# Shaping an Antibody Interface on a Flavobacterium YdeI/OmpD-Associated Protein

The starting design was an antibody Fv that lay across a mostly helical face of its target, a YdeI/OmpD-associated family protein from Flavobacterium. All structures and binding outcomes described here came from computed models of the complex, not from measurement.

Target sequence: MIHLAPDESTYGMPISEEFQEVLASDPEGSDWFHQLTPGKQRSLLHVINKIKSSQLKIQRSFVILEHLKRQQGKLDYQILNQDIKAFNEKMSL

Starting Fv: VH: EVKLVESGPELKKPGETVKISCKASGFTSTGKNINWVKQAPGKGLKWMGWINTKTGKPTYADDFKGRFAFSLETSASTAYLQINNLKNEDTATYFCARSLPRLPHLDYWGQGTTLTVSS VL: DIVMTQAPATLSVTPGDRVSLSCRASQSVDSFLYWYQQKSHESPRLLLKYVVFRASGIPSRFSGSGSGSDFTLTINSVEPEDVGMYYCQNGDQDSITFGGGTKLEIK

Residues are numbered sequentially along each chain, not by an antibody convention. In the third heavy-chain loop, CDR-H3, Leu100 rested against target Glu21, Ala24 and Ser25, Arg102 formed a salt bridge with target Glu17, and Leu103 reached target Glu21, Val22, Ile58 and Phe62. Light-chain Asp30 and Phe32 met target Gln55, while light-chain residues 49 to 53 spread over a surface that included target Ile58, Phe62, Phe87 and Met91. Each mutant was compared with its parent sequence, the best design up to that point.

## The light-chain loops and the base of CDR-H3

Compared with the parent sequence, the mutant carrying light-chain Ser31→Thr + Val51→Phe showed a loss of predicted affinity. Thr31 leaned on target Met91, which serine had only grazed, and Phe51 met the same methionine as valine had. Nearby, light-chain Asp30 traded packing for a hydrogen bond to target Gln55, Phe32 lost target Ile58, and Tyr50 lost its hydrogen bond to target Gln59. The added bulk may have displaced these loops, although neither change could be blamed individually.

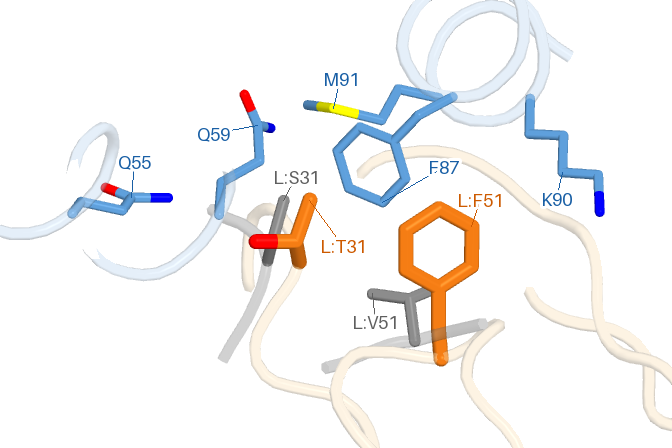
Light-chain Ser31→Thr + Val51→Phe near target Gln55, Gln59 and Met91, with old side chains in gray, new ones in orange and target residues in blue. Throughout, dashed lines are the polar contacts of just the one model drawn; a bond that most other predictions lack is treated as absent in the text.

Heavy-chain Arg98→Leu + light-chain Asp30→Tyr rendered the binder far less potent in the model. Leu98 gave up the arginine's faint contact with target Ala24, and Tyr30 lay against target Gln55 much as aspartate had. These small differences did not explain so large a loss. An arginine at the base of CDR-H3 often braces the loop, which offered one possible reason.

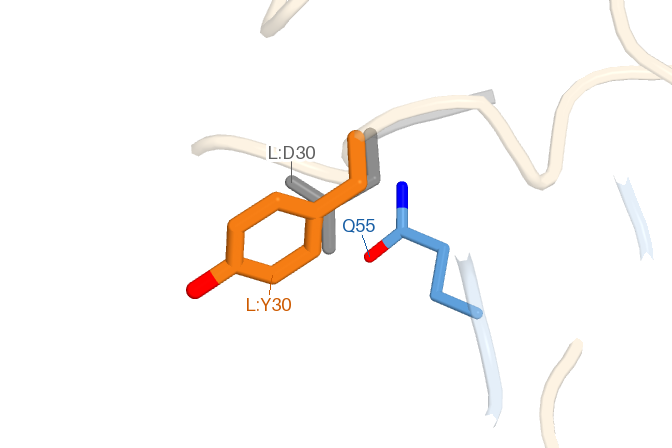
Light-chain Asp30→Tyr beside target Gln55.

## The central residues of CDR-H3

The heavy-chain Leu100→Lys mutation severely compromised predicted affinity. Leucine had covered target Glu21, Ala24 and Ser25, but with lysine the complex could not be modelled reliably. Although a positive charge might seem suited to the neighboring glutamate, the site probably needed a nonpolar surface against the helix.

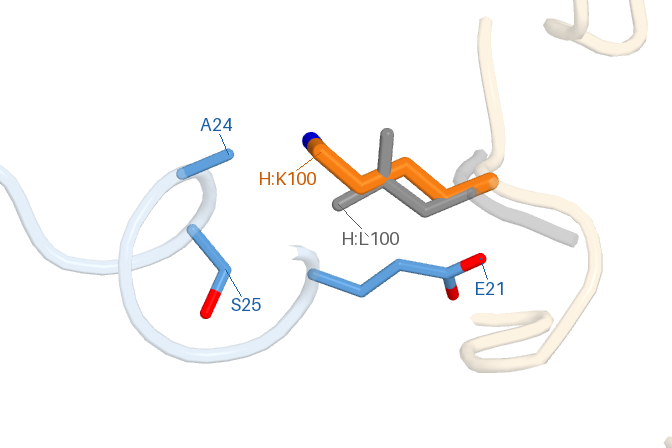
Heavy-chain Leu100→Lys beside target Glu21, Ala24 and Ser25.

Heavy-chain Leu103→Trp was predicted to make the Fv bind much worse. Leucine had fitted among target Val22, Ile58 and Phe62, with its backbone hydrogen-bonded to target Glu21. The mutant yielded no trustworthy binding geometry, suggesting that this hydrophobic recess between helices could not hold the larger, rigid indole ring.

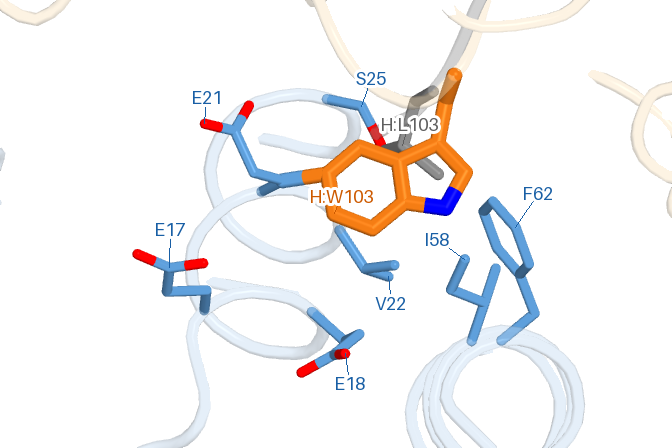
Heavy-chain Leu103→Trp among target Glu21, Val22, Ile58 and Phe62.

When heavy-chain Arg102→Lys + His105→Phe was modelled, it came out ahead of the parent sequence. Lys102 kept the salt bridge to target Glu17 and the backbone hydrogen bond to target Glu21, and added a salt bridge to target Glu18. Phe105 settled against target Ser25 and Phe62, which histidine had only brushed. Meanwhile, heavy-chain Leu103 lost target Phe62, and light-chain Lys49 and Tyr50 lost hydrogen bonds to target Ser25 and Gln59, respectively. Better charge pairing, aromatic packing or both may have outweighed these losses, and both changes were carried forward.

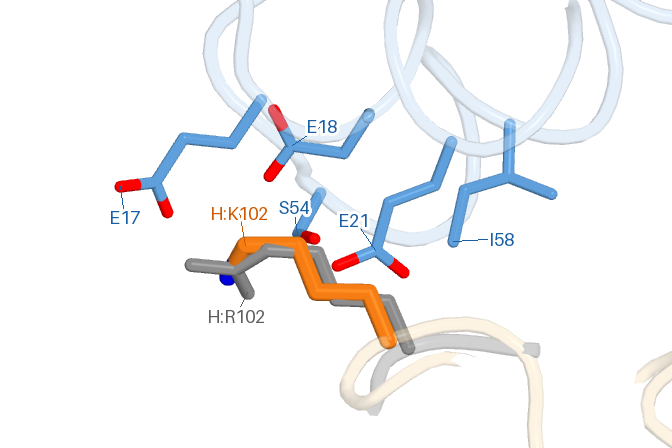
Heavy-chain Arg102→Lys beside target Glu17, Glu18 and Glu21.

## The loops around CDR-H3

Relative to this new parent sequence, the heavy-chain Lys57→Glu mutant showed essentially no change in predicted affinity. Neither side chain at this CDR-H2 position made a lasting contact with the target, so the reversed charge presumably lay too far away to matter. Lysine was retained.

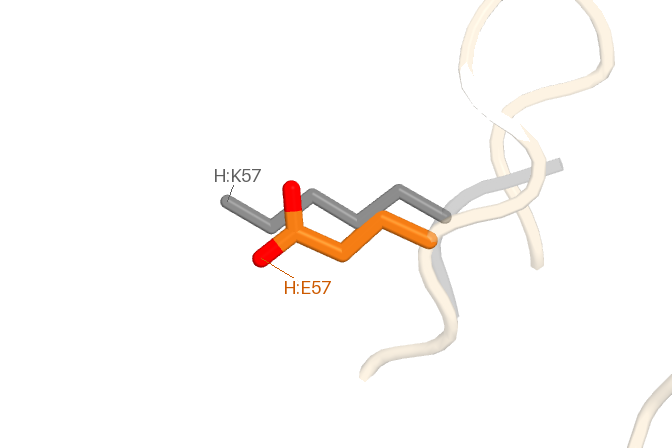
Heavy-chain Lys57→Glu, with no target residue close enough to be drawn.

Heavy-chain Asp107→Tyr + light-chain Phe53→Lys left the binder far less potent by prediction. Asp107 had only skimmed target Ser25, whereas Phe53 had lain against target Phe62, Val63, Glu66 and Phe87. The mutant could not be placed on the target with confidence. Exchanging an aromatic ring for a charge on this largely hydrophobic patch was a plausible cause, but the heavy-chain change might also have disturbed CDR-H3.

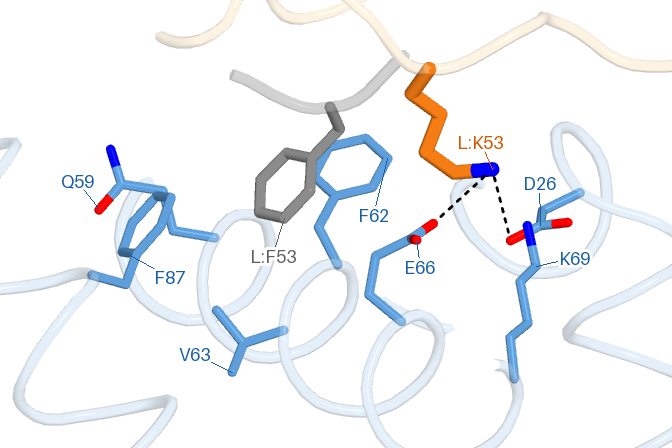
Light-chain Phe53→Lys near target Phe62, Val63, Glu66 and Phe87.

The heavy-chain Gly31→Pro + light-chain Phe32→Lys mutation boosted predicted affinity. Neither glycine nor proline steadily engaged the target, and Lys32 rested against target Gln55 as phenylalanine had, so the contacts left the gain unexplained. Proline may have stiffened CDR-H1, or lysine may have better suited a polar edge of the site. Both changes entered the parent sequence.

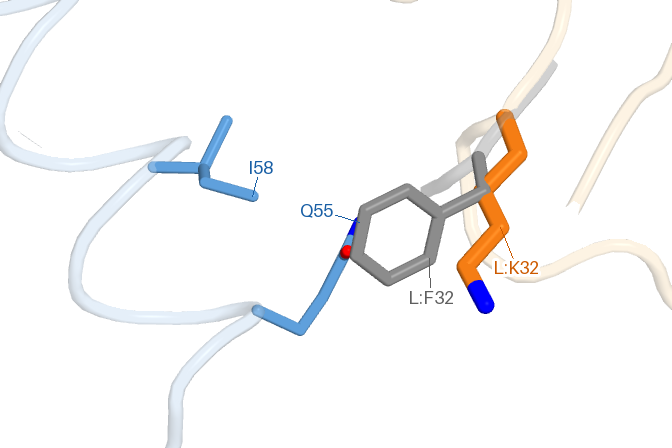
Light-chain Phe32→Lys beside target Gln55 and Ile58.

With heavy-chain Tyr108→Asn + light-chain Tyr50→Ile, the Fv was expected to bind about as well as before. Asn108 lost a marginal contact with target Pro27. Tyr50, by now resting on target Ile58 and Phe62, gave way to an isoleucine that held only Phe62. A smaller hydrophobic side chain apparently sufficed in this combination, but the parent sequence was kept.

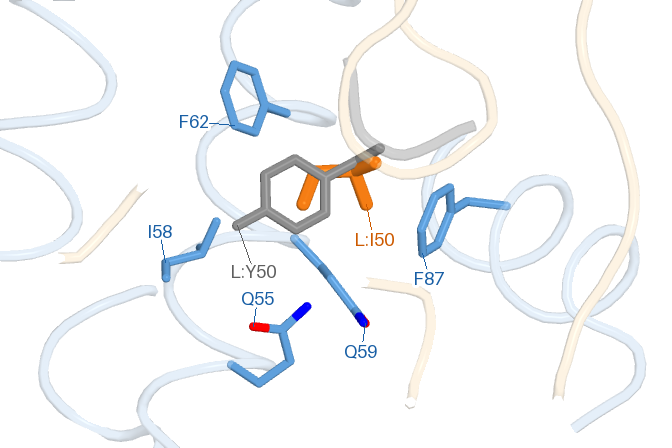
Light-chain Tyr50→Ile near target Ile58 and Phe62.

Light-chain Asp92→His came out level with the parent sequence in the calculations. This CDR-L3 position had no persistent contact with the target as either residue, so removing its negative charge probably had little to act on. The change was set aside.

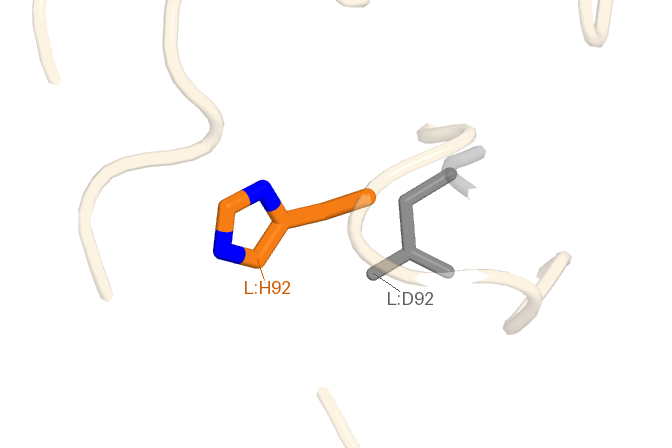
Light-chain Asp92→His, with no target residue within drawing range.

In comparison with the parent sequence, the heavy-chain Thr30→Val mutant showed no appreciable shift in computed affinity. Replacing the threonine hydroxyl with a methyl group brought a glancing contact with target Ala24 where no steady one had existed. It was evidently too slight to help, and threonine stayed.

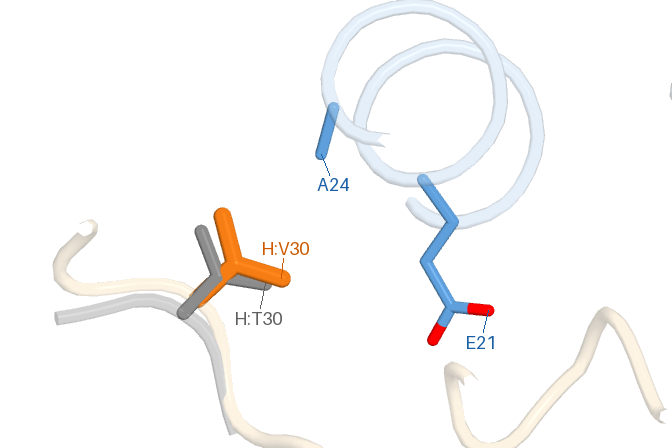
Heavy-chain Thr30→Val near target Glu21 and Ala24.

Light-chain Asp30→Leu rendered the modelled binder neither more nor less potent. In this parent sequence the aspartate only grazed target Gln55, and leucine made no stable contact. The negative charge thus seemed dispensable, although a nonpolar replacement brought no benefit and was not adopted.

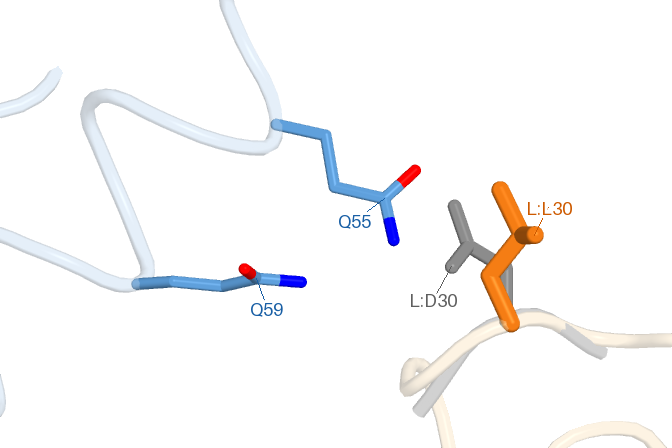
Light-chain Asp30→Leu near target Gln55 and Gln59.

## CDR-H3 against target Ala24 and Ser25

The heavy-chain Leu100→Phe + light-chain Tyr50→Phe mutation spared predicted affinity. Phe100 covered target Glu21, Ala24 and Ser25 as leucine had, and Phe50 preserved the contacts with target Ile58 and Phe62, implying little need for the tyrosine hydroxyl. Light-chain Ser31 gained a hydrogen bond to target Gln55, while heavy-chain Lys102 lost its salt bridge to target Glu17. With no net gain, neither change was kept.

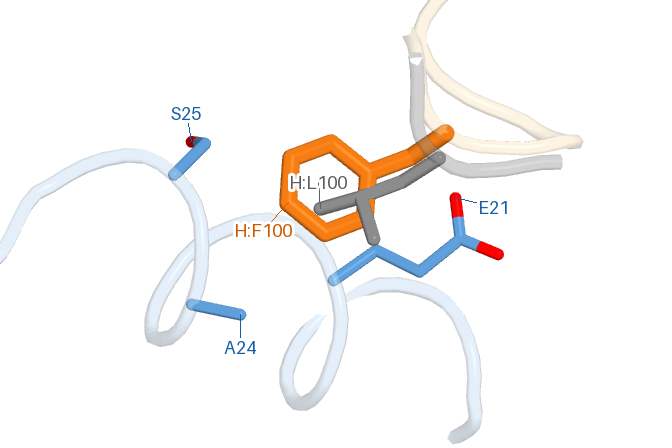
Heavy-chain Leu100→Phe against target Glu21, Ala24 and Ser25.

Heavy-chain Leu100→Trp made the Fv bind no differently in the model, and leucine remained. Tryptophan met the same target residues, Glu21, Ala24 and Ser25. The contrast with heavy-chain position 103 suggested that position 100 lay on an open helix surface, where a large ring had room but found nothing more to grip.

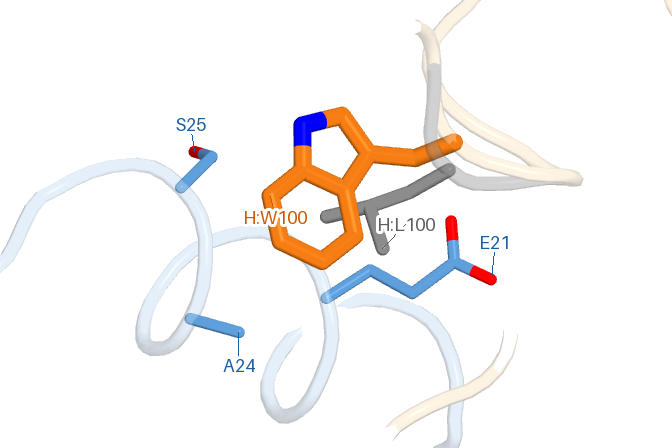
Heavy-chain Leu100→Trp against target Glu21, Ala24 and Ser25.

Heavy-chain Arg98→Gln + Phe105→Ser fell behind the parent sequence in predicted binding. Arg98 had lightly touched target Ala24 and Ser25, and Phe105 had pressed against target Ser25 and Phe62, but neither replacement held a contact. Heavy-chain Leu100 also lost target Ala24. Hydrogen bonds from heavy-chain Leu103 to target Glu21 and from light-chain Lys49 to target Ser25, along with packing of light-chain Tyr50 against target Gln59, did not compensate. The missing ring was a likely cause, though both mutants lacking Arg98 had now fared poorly.

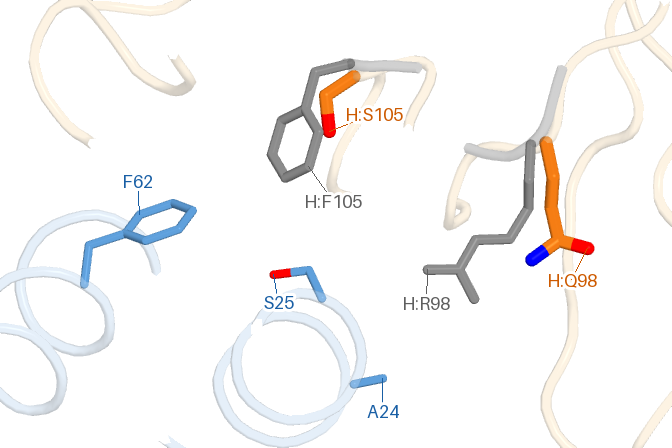
Heavy-chain Arg98→Gln + Phe105→Ser near target Ala24, Ser25 and Phe62.

Against the parent sequence, the heavy-chain Leu100→Ser mutant showed a large loss of predicted affinity. Serine still reached target Glu21 but left target Ala24 and Ser25, which leucine had covered. Since phenylalanine and tryptophan had been tolerated and lysine had not, the position appeared to require both bulk and hydrophobic character.

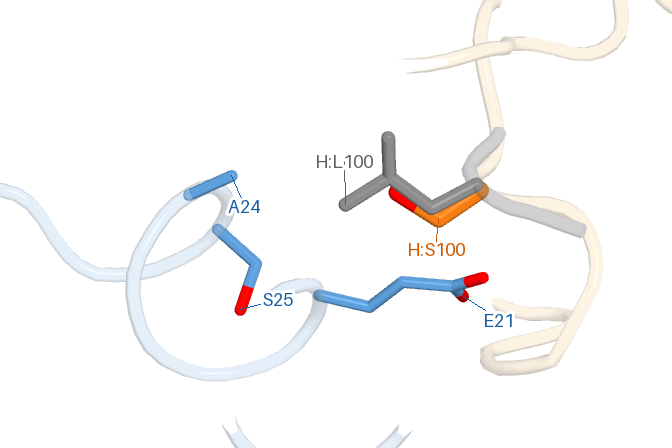
Heavy-chain Leu100→Ser beside target Glu21, Ala24 and Ser25.

## CDR-L1 beside target Gln59 and Met91

Light-chain Ser31→Gly left the binder's computed potency about where it was. Serine and glycine both made only fleeting contact with target Gln59 and Met91, suggesting that the serine side chain contributed little. The parent sequence was unchanged.

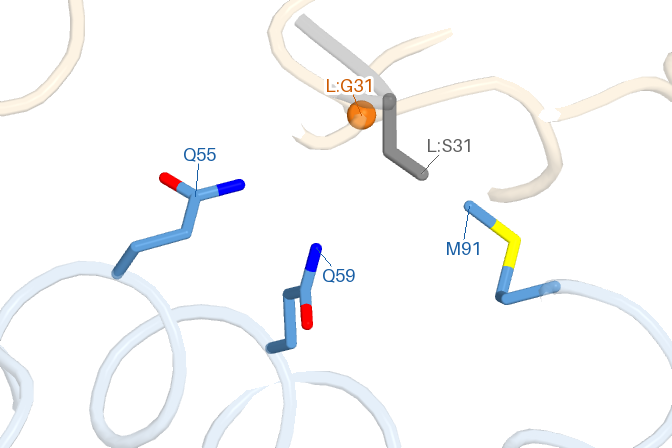
Light-chain Ser31→Gly near target Gln55, Gln59 and Met91.

The light-chain Ser31→Ile mutation boosted predicted affinity and was kept. Isoleucine sat firmly against target Gln59 and Met91, which serine had scarcely reached, although light-chain Lys32 lost its contact with target Gln55. The larger nonpolar side chain probably filled space beside the methionine. Threonine had also reached Met91 in an earlier, weaker-scoring mutant, but it was smaller, more polar and accompanied by light-chain Val51→Phe, so its own effect remained unknown.

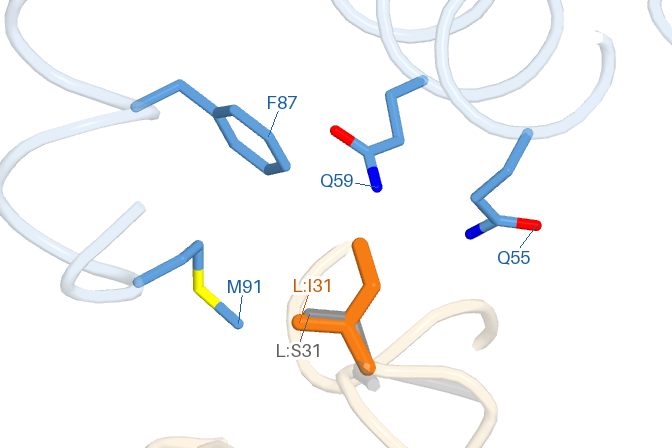
Light-chain Ser31→Ile among target Gln55, Gln59, Phe87 and Met91.

## The assembled interface

This mutant was the best design overall. It combined heavy-chain Gly31→Pro + Arg102→Lys + His105→Phe with light-chain Ser31→Ile + Phe32→Lys. Its interface was modelled with confidence, and it was predicted to bind far better than the starting Fv.

Final Fv: VH: EVKLVESGPELKKPGETVKISCKASGFTSTPKNINWVKQAPGKGLKWMGWINTKTGKPTYADDFKGRFAFSLETSASTAYLQINNLKNEDTATYFCARSLPKLPFLDYWGQGTTLTVSS VL: DIVMTQAPATLSVTPGDRVSLSCRASQSVDIKLYWYQQKSHESPRLLLKYVVFRASGIPSRFSGSGSGSDFTLTINSVEPEDVGMYYCQNGDQDSITFGGGTKLEIK

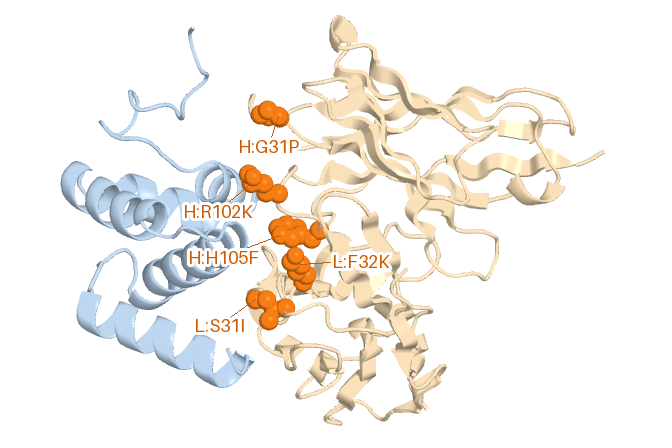
The whole final complex, with the target in pale blue, the binder in pale orange and side chains that differ from the start as orange spheres.

## What the target asked of a binder

The predictions favored a largely hydrophobic interface with a positive charge at one edge. Heavy-chain position 100 needed a substantial nonpolar side chain over target Ala24 and Ser25, with leucine, phenylalanine and tryptophan all serving. Position 103 suited leucine, which fitted against target Val22 and Ile58. Lysine at heavy-chain 102, facing target Glu17 and Glu18, and phenylalanine at 105, against target Ser25 and Phe62, were favored as a pair.

On the light chain, the models favored isoleucine at position 31, the only gain traced to a single change. The best design also kept a hydrophobic residue at 50 and phenylalanine at 53 around target Phe62, with Val51 and Val52 beside target Met91. Heavy-chain Pro31 and light-chain Lys32 helped together, for reasons the contacts did not reveal. Single changes at heavy-chain 30 and 57 and light-chain 30 and 92 made little predicted difference.

The predictions argued most directly against lysine or serine at heavy-chain 100 and tryptophan at 103. More tentatively, because these changes came only in pairs, they discouraged replacing heavy-chain Arg98 or Asp107, shrinking heavy-chain Phe105, introducing bulky rings at light-chain 30 or 51, and placing a charge at light-chain 53.